The target is a tRNA-binding protein from Actinomycetota.

Target sequence: MELLPDVDPDSFFAVDMRVGRVEAVEAFPEARKPAWKLTVDFGPEVGVRRTSAQVTNYAPEALVGSLVVGAMNLGARRIAGFRSEFLILGALAPDSTVHLLEVPEGVERGWRIG

Starting minibinder sequence: SEKMEKILEIWFNPFFYQYNGDEELLKLILENLSPEEVKEIGKEIGPEFLEAYEKLEKNGEEITYENIEKIVEQ

The predicted pose of the binder on its target:
């Protein structure tokens, strides 16, 4: 994949990305692609939000309690009737497998990415 | 086609798919692809979509996101 064109830096800073802690993982059998429903706590100012994500390469036990990165202000989207409130971030492998960004120990939920 | 390639890029990229959502993806398919192309991509999207599309087509019903979803059944 070639490098994308330059963008205005203000556009980058307009995206509100935060650290959240996964509180729950639920099955999503209605999804057209294998996916989990995730409930994630982004701290007291943003609160708890839900999304769907194609990260079934992770067992629920590996996700619950972990720290993740979300883009919070792209607008909600509907996936198989479920309202996804944020975009979880990860690296995309050539085979389309998602590898979630890992957050170091000591980082707290609600911290902004920048 | 280029439209087909763009739609498949959205479908196969988990982040593009998540960002667009089902409704927007299906509207792009229905609004931009020929009937032949819709049936071709339906093999990729899944049999429920393809069956719903073909049922509406056979019955002469309006082919919209809403009518597709009614048939796919929720």
């Amino acid at each position: 994949m070639e490098l994308l064109p330059d963008v205005d830096p203000d556009s980058f800073f307009a995206v509100d990305m935060r650290v959240g802690r996964v509180e729950a993982v639920e099955a999503f059998p209605e999804a057209r692609k294998p996916a989990w429903k995730l409930t994630v706590d982004f701290g007291p100012e943003v609160g708890v939000r839900r999304t769907s994500a194609q990260v079934t390469n992770y067992a629920p036990e590996a996700l619950v309690g972990s720290l993740v990165v979300g883009a919070m202000n792209l607008g909600a989207r509907r996936i198989a009737g479920f309202r996804s409130e944020f975009l979880i971030l990860g690296a995309l492998a050539p085979d389309s497998t998602v590898h979630l960004l890992e957050v170091p120990e000591g980082v707290e939920r609600g911290w902004r990415i920048g | 086609s280029e439209k087909m390639e763009k739609i498949l890029e959205i479908w196969f990229n988990p982040f593009f798919y998540q960002y667009n959502g089902d409704e927007e993806l299906l509207k792009l398919i229905l609004e931009n692809l020929s009937p032949e192309e819709v049936k071709e991509i339906g093999k990729e999207i899944g049999p429920e979509f393809l069956e719903a599309y073909e049922k509406l087509e056979k019955n002469g019903e309006e082919i919209t996101y809403e009518n597709i979803e009614k048939i796919v059944e929720q």

All structures and changes in binding described here are predictions, not measurements.

Problem: In round 1, what comes of mutating the binder's tyrosine 17 to glutamate and isoleucine 45 to glutamate?

Solution: The pair ranks worse, so the starting design remains the incumbent. Tyr17, in helix 2, lies against target Ile79, while Ile45, in helix 4, only grazes target Arg32. The variant cannot be placed reliably on the target. Losing the ring's hydrophobic contact may be the cost, but the two mutations cannot be judged separately.

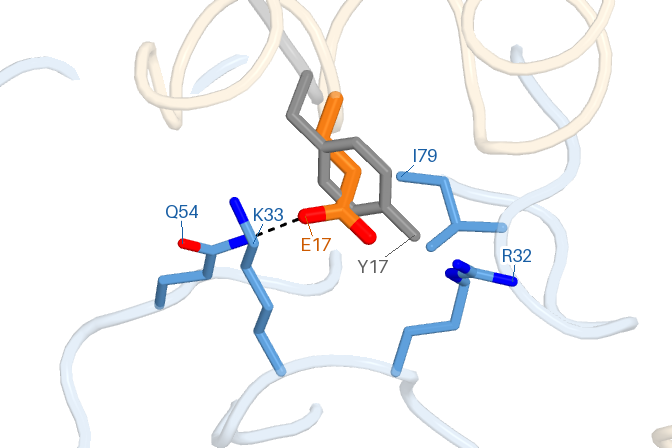
Tyrosine 17 to glutamate, with the old side chain gray, the new one orange, and target Arg32, Lys33, Gln54 and Ile79 blue. Each close-up shows one of several predicted models, with close polar atoms joined by dashes; the text goes by what most predictions agree on, which may be fewer bonds.

Problem: How does the binder fare with phenylalanine 15 to histidine, in helix 2?

Solution: The mutation is predicted to be deleterious. Phe15 covers target Leu89, Gly90, Leu92 and Val98, and with histidine no dependable binding mode emerges. A smaller, polar ring probably suits this hydrophobic patch poorly.

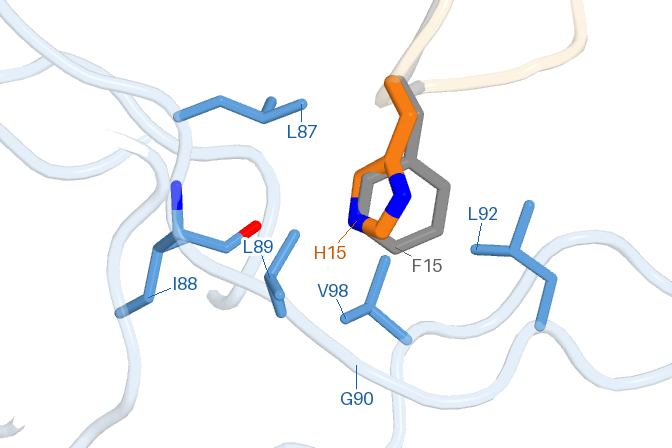
Phenylalanine 15 to histidine, with target Leu89, Gly90, Leu92 and Val98.

Problem: What is the effect of tyrosine 19 to alanine, also in the binder's helix 2?

Solution: This variant ranks far better and becomes the incumbent. Alanine gives up the ring's contact with target Leu74 but keeps the backbone hydrogen bond to target Arg77. Next door, binder Gln18 leaves target Thr51, Ser84 and Leu87 and settles against Ile79. The bulky tyrosine may have kept the helix from seating well.

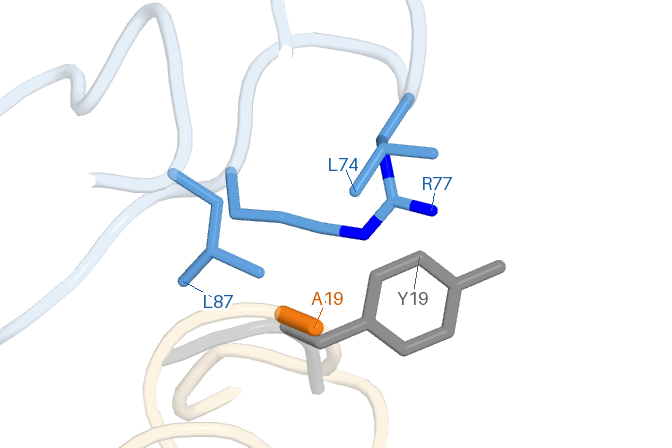
Tyrosine 19 to alanine, with target Leu74, Arg77 and Leu87.

Problem: With Ala19 in place, what does phenylalanine 12 to lysine do in the binder's helix 1?

Solution: It is predicted to be beneficial and is carried forward. Either residue bonds to target Ser96 through its backbone, while binder Asn20 gains a backbone hydrogen bond to target Arg77. The contacts at position 12 itself do not explain the gain.

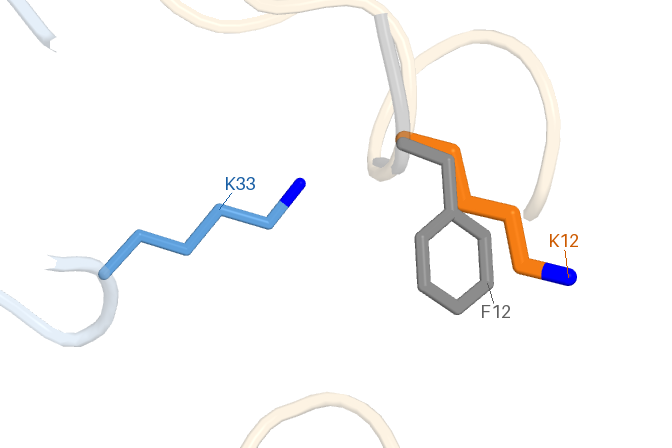
Phenylalanine 12 to lysine, with target Lys33.

Problem: Round 5 takes the binder's glutamine 18 to leucine, in helix 2. What follows?

Solution: The variant is expected to be a weaker binder and is set aside. Leucine still touches target Ser52 and Ile79 but cannot make glutamine's hydrogen bond to Ser52, which suggests that the amide matters as well as the shape.

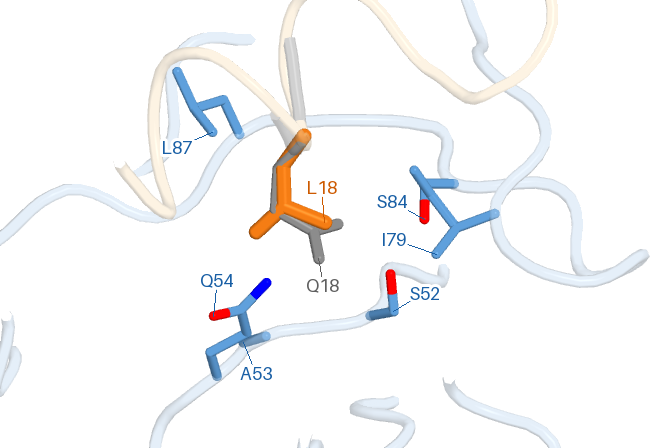
Glutamine 18 to leucine, with target Ser52, Ile79 and their neighbours.

Problem: What about proline 14 to asparagine, in the same binder helix?

Solution: The predicted effect is strongly negative. Pro14 nestles against target Gln54, Leu92 and Val98, whereas the variant's placement is uncertain. Proline's rigid, nonpolar ring probably supplies both fit and local backbone shape.

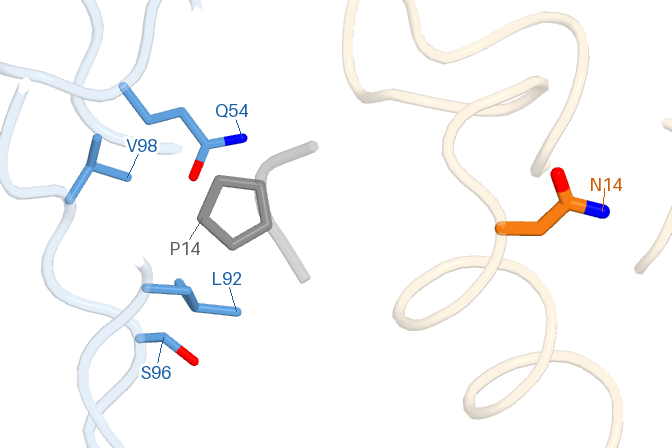
Proline 14 to asparagine, laid onto the incumbent's pose, with target Gln54, Leu92, Ser96 and Val98.

Problem: How does the binder respond to asparagine 20 to tryptophan together with aspartate 22 to valine?

Solution: It ranks far worse, and the incumbent stands. Trp20 merely brushes target Arg77, losing the backbone hydrogen bond. In helix 3, Val22 keeps the backbone pairing with target Arg78 and the contact with Ile79, but forfeits the salt bridge to Arg32 and the hydrogen bond to the Ala80 backbone. Losses at either position could be responsible.

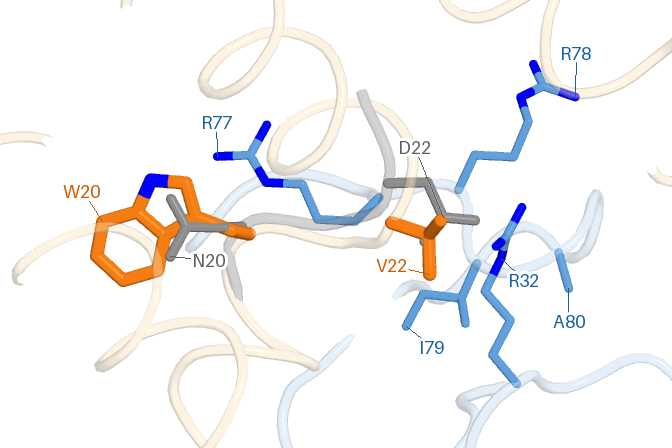
Asparagine 20 to tryptophan and aspartate 22 to valine, with target Arg32, Arg77, Arg78, Ile79 and Ala80.

Problem: Binder position 19 lies near target Arg77. What does alanine 19 to aspartate do?

Solution: It is predicted to be strongly deleterious. Ala19 bonds to that arginine through its backbone, and the aspartate variant yields no trustworthy complex. A nearby positive charge does not guarantee a salt bridge, and burying a carboxylate may be costly here.

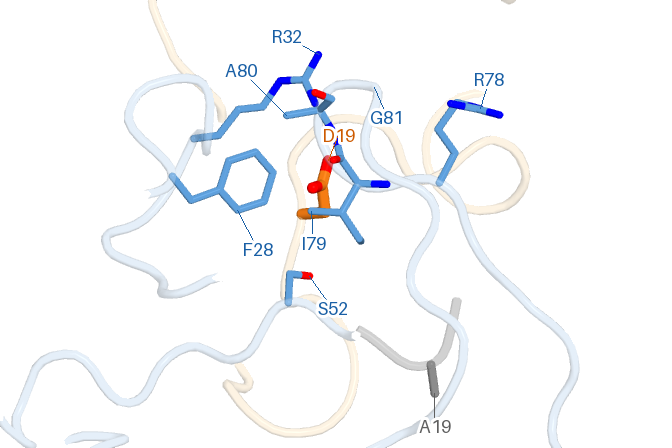
Alanine 19 to aspartate, laid onto the incumbent's pose, with target residues including Arg32, Ser52, Arg78 and Ile79.

Problem: And alanine 19 to glutamate, which gives the binder a longer acid?

Solution: This too ranks far worse. No reliable arrangement emerges, so the fate of the bond to target Arg77 is unknown. Together with tyrosine and aspartate, the result suggests a site suited to a small, uncharged side chain.

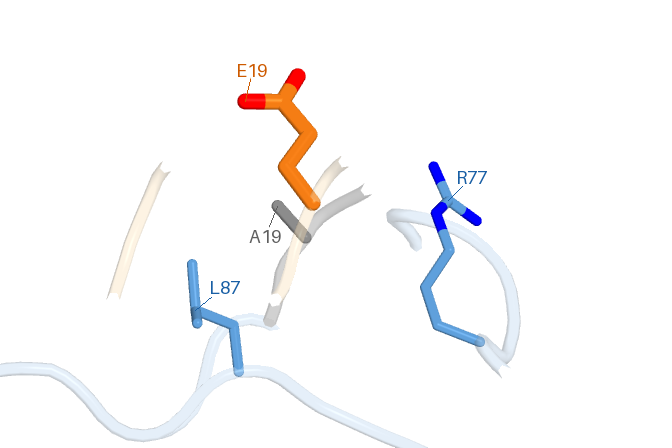
Alanine 19 to glutamate, with target Arg77 and Leu87.

Problem: Round 10 combines tyrosine 17 to serine with alanine 19 to aspartate. Where does this binder rank?

Solution: It ranks far worse than the incumbent. Serine removes the ring that rests on target Ile79, and the new contacts cannot be assigned with confidence. Because Asp19 alone is strongly deleterious in the predictions, this says little about position 17.

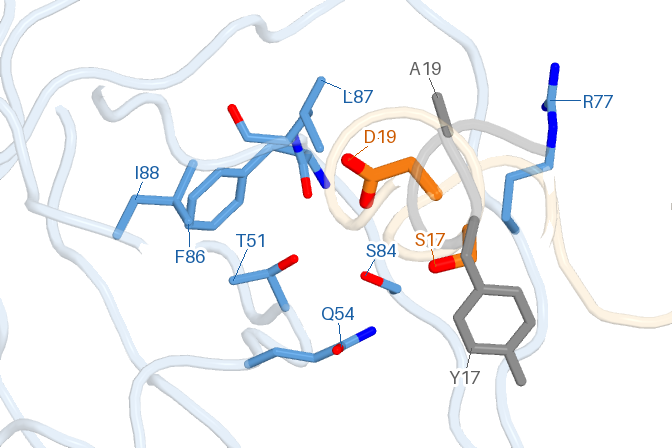
Tyrosine 17 to serine and alanine 19 to aspartate, laid onto the incumbent's pose, with target residues including Gln54, Arg77 and Leu87.

Problem: What happens with leucine 26 to phenylalanine and glutamate 48 to aspartate, in the binder's helices 3 and 5?

Solution: The variant is expected to be a stronger binder, and both mutations join the incumbent. Neither old residue touches the target consistently. Now Phe26 lies against target Arg32, and Asp48 forms a salt bridge with it. Aromatic rings and carboxylates both suit arginine, though this round cannot divide the credit.

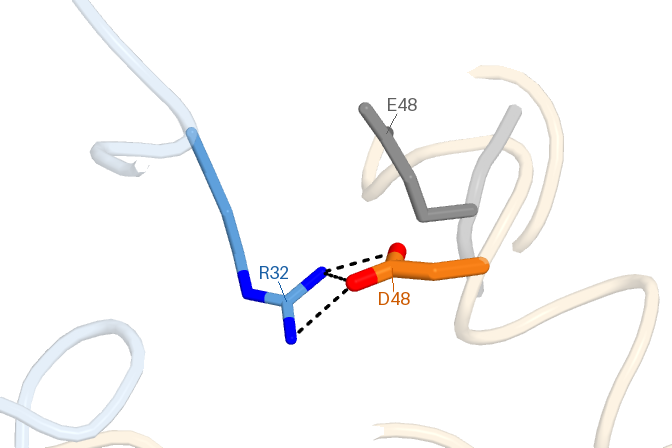
Glutamate 48 to aspartate, with target Arg32.

Problem: What do proline 14 to glutamine and asparagine 20 to glycine do together in the binder's helix 2?

Solution: They are predicted to be strongly deleterious. Pro14 fits against target Gln54, Leu92 and Val98, and the Asn20 backbone bonds to target Arg77, but the variant's contacts are too uncertain to read. Losing proline may be enough, as in round 6, though flexible glycine could also loosen the helix.

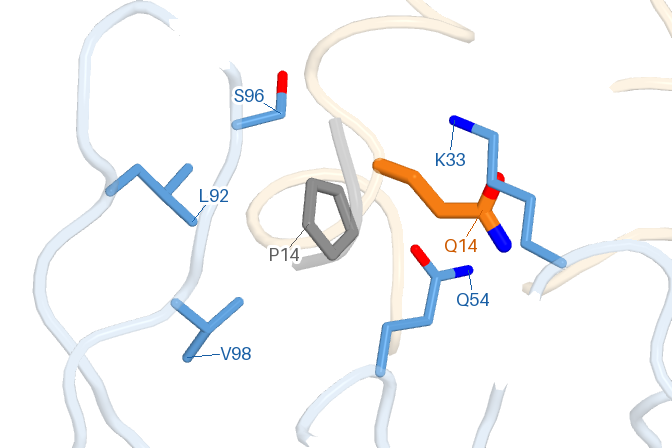
Proline 14 to glutamine, with target Lys33, Gln54, Leu92, Ser96 and Val98.

Problem: In the binder's helix 1, what comes of tryptophan 11 to asparagine?

Solution: The predicted effect is negative. Trp11 leans on target Arg32 and Lys33. Asparagine keeps the backbone hydrogen bond to Lys33 but trades the packing for a hydrogen bond to Arg32. Binder Tyr17 and Ile45 gain contacts with that arginine, while binder Asp48 loses its salt bridge, Asn20 its bond to target Arg77, and Asp22 its contact with target Ile79. The gains apparently do not cover the losses.

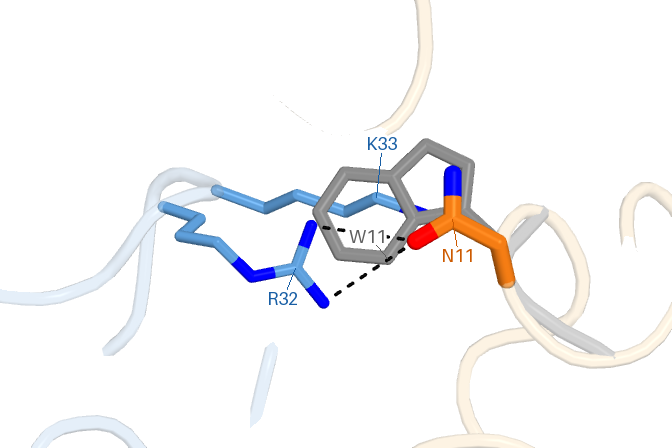
Tryptophan 11 to asparagine, with target Arg32 and Lys33.

Problem: How does the current binder respond to alanine 19 to tyrosine, the residue it starts with?

Solution: It ranks far worse, so alanine stays. Tyrosine again touches target Leu74 and keeps the backbone bond to target Arg77. However, binder Asn20 loses its bond to that arginine, and binder Glu73 its salt bridge to target Arg78. Bulk here seems to disturb contacts elsewhere.

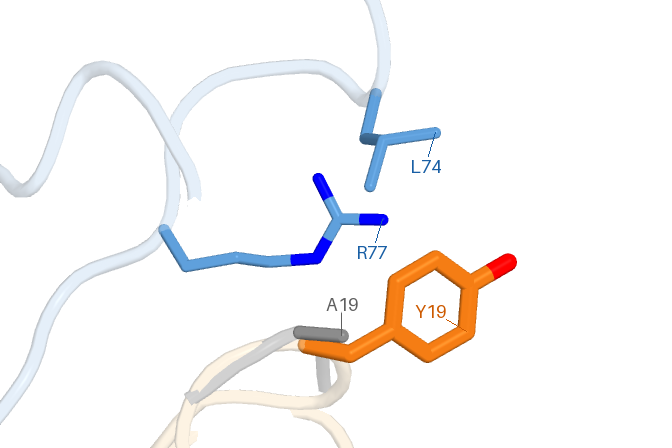
Alanine 19 to tyrosine, with target Leu74 and Arg77.

Problem: What follows from aspartate 48 to serine in the binder's helix 5?

Solution: The mutation is predicted to be roughly neutral, and the incumbent keeps Asp48. A hydrogen bond to target Arg32 replaces the salt bridge, suggesting that a small polar partner suffices here without a charge.

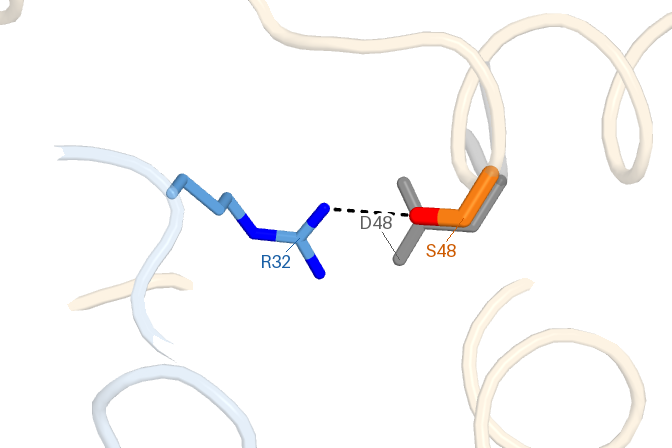
Aspartate 48 to serine, with target Arg32.

Problem: How does the binder fare with tryptophan 11 to valine?

Solution: It is expected to be a much weaker binder. The backbone bond to target Lys33 survives, but the packing against target Arg32 and Lys33 disappears, and a new hydrogen bond from binder Tyr17 to Arg32 does not compensate. Both valine and asparagine probably lack the broad, flat surface these long, positive side chains favor.

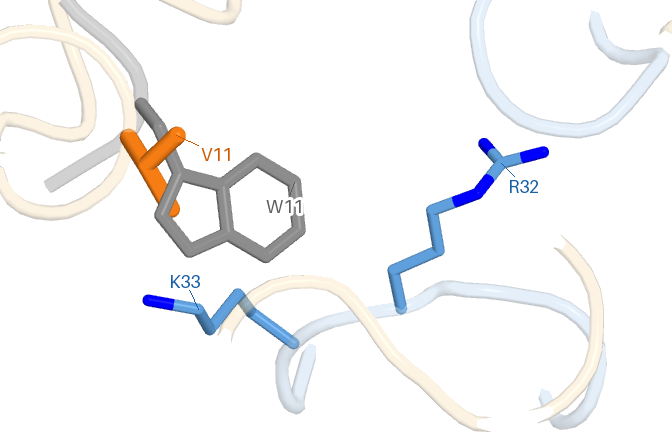
Tryptophan 11 to valine, with target Arg32 and Lys33.

The best design overall comes from round 11 and carries phenylalanine 12 to lysine, tyrosine 19 to alanine, leucine 26 to phenylalanine and glutamate 48 to aspartate. It ranks far better than the start, and its interface is predicted with confidence.

Final sequence: SEKMEKILEIWKNPFFYQANGDEELFKLILENLSPEEVKEIGKEIGPDFLEAYEKLEKNGEEITYENIEKIVEQ

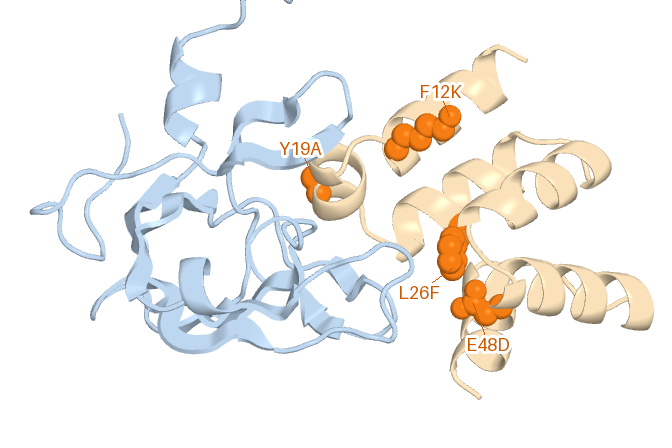
The final complex, with the target pale blue, the binder pale orange and the side chains that differ from the start as orange spheres.

Against this target, the predictions favor a binder anchored by helix 2. Rigid Pro14 and nonpolar, aromatic Phe15 cover the patch around target Leu92 and Val98, the Gln18 amide bonds to target Ser52, and a small, uncharged residue at position 19 sits beside target Arg77. They also favor a large aromatic at binder position 11, against target Arg32 and Lys33.

Support for binder Tyr17 on target Ile79, and for binder Asp22 and Phe26 around target Arg32, comes only from paired mutations. Binder position 48 accepts aspartate or serine, while binder Glu69 and Glu73 form modelled salt bridges with target Arg78 that no mutation tests. The predictions argue against polar replacements at binder positions 14 and 15, smaller side chains at 11, losing the hydrogen bond at 18, and bulk or acidity at 19.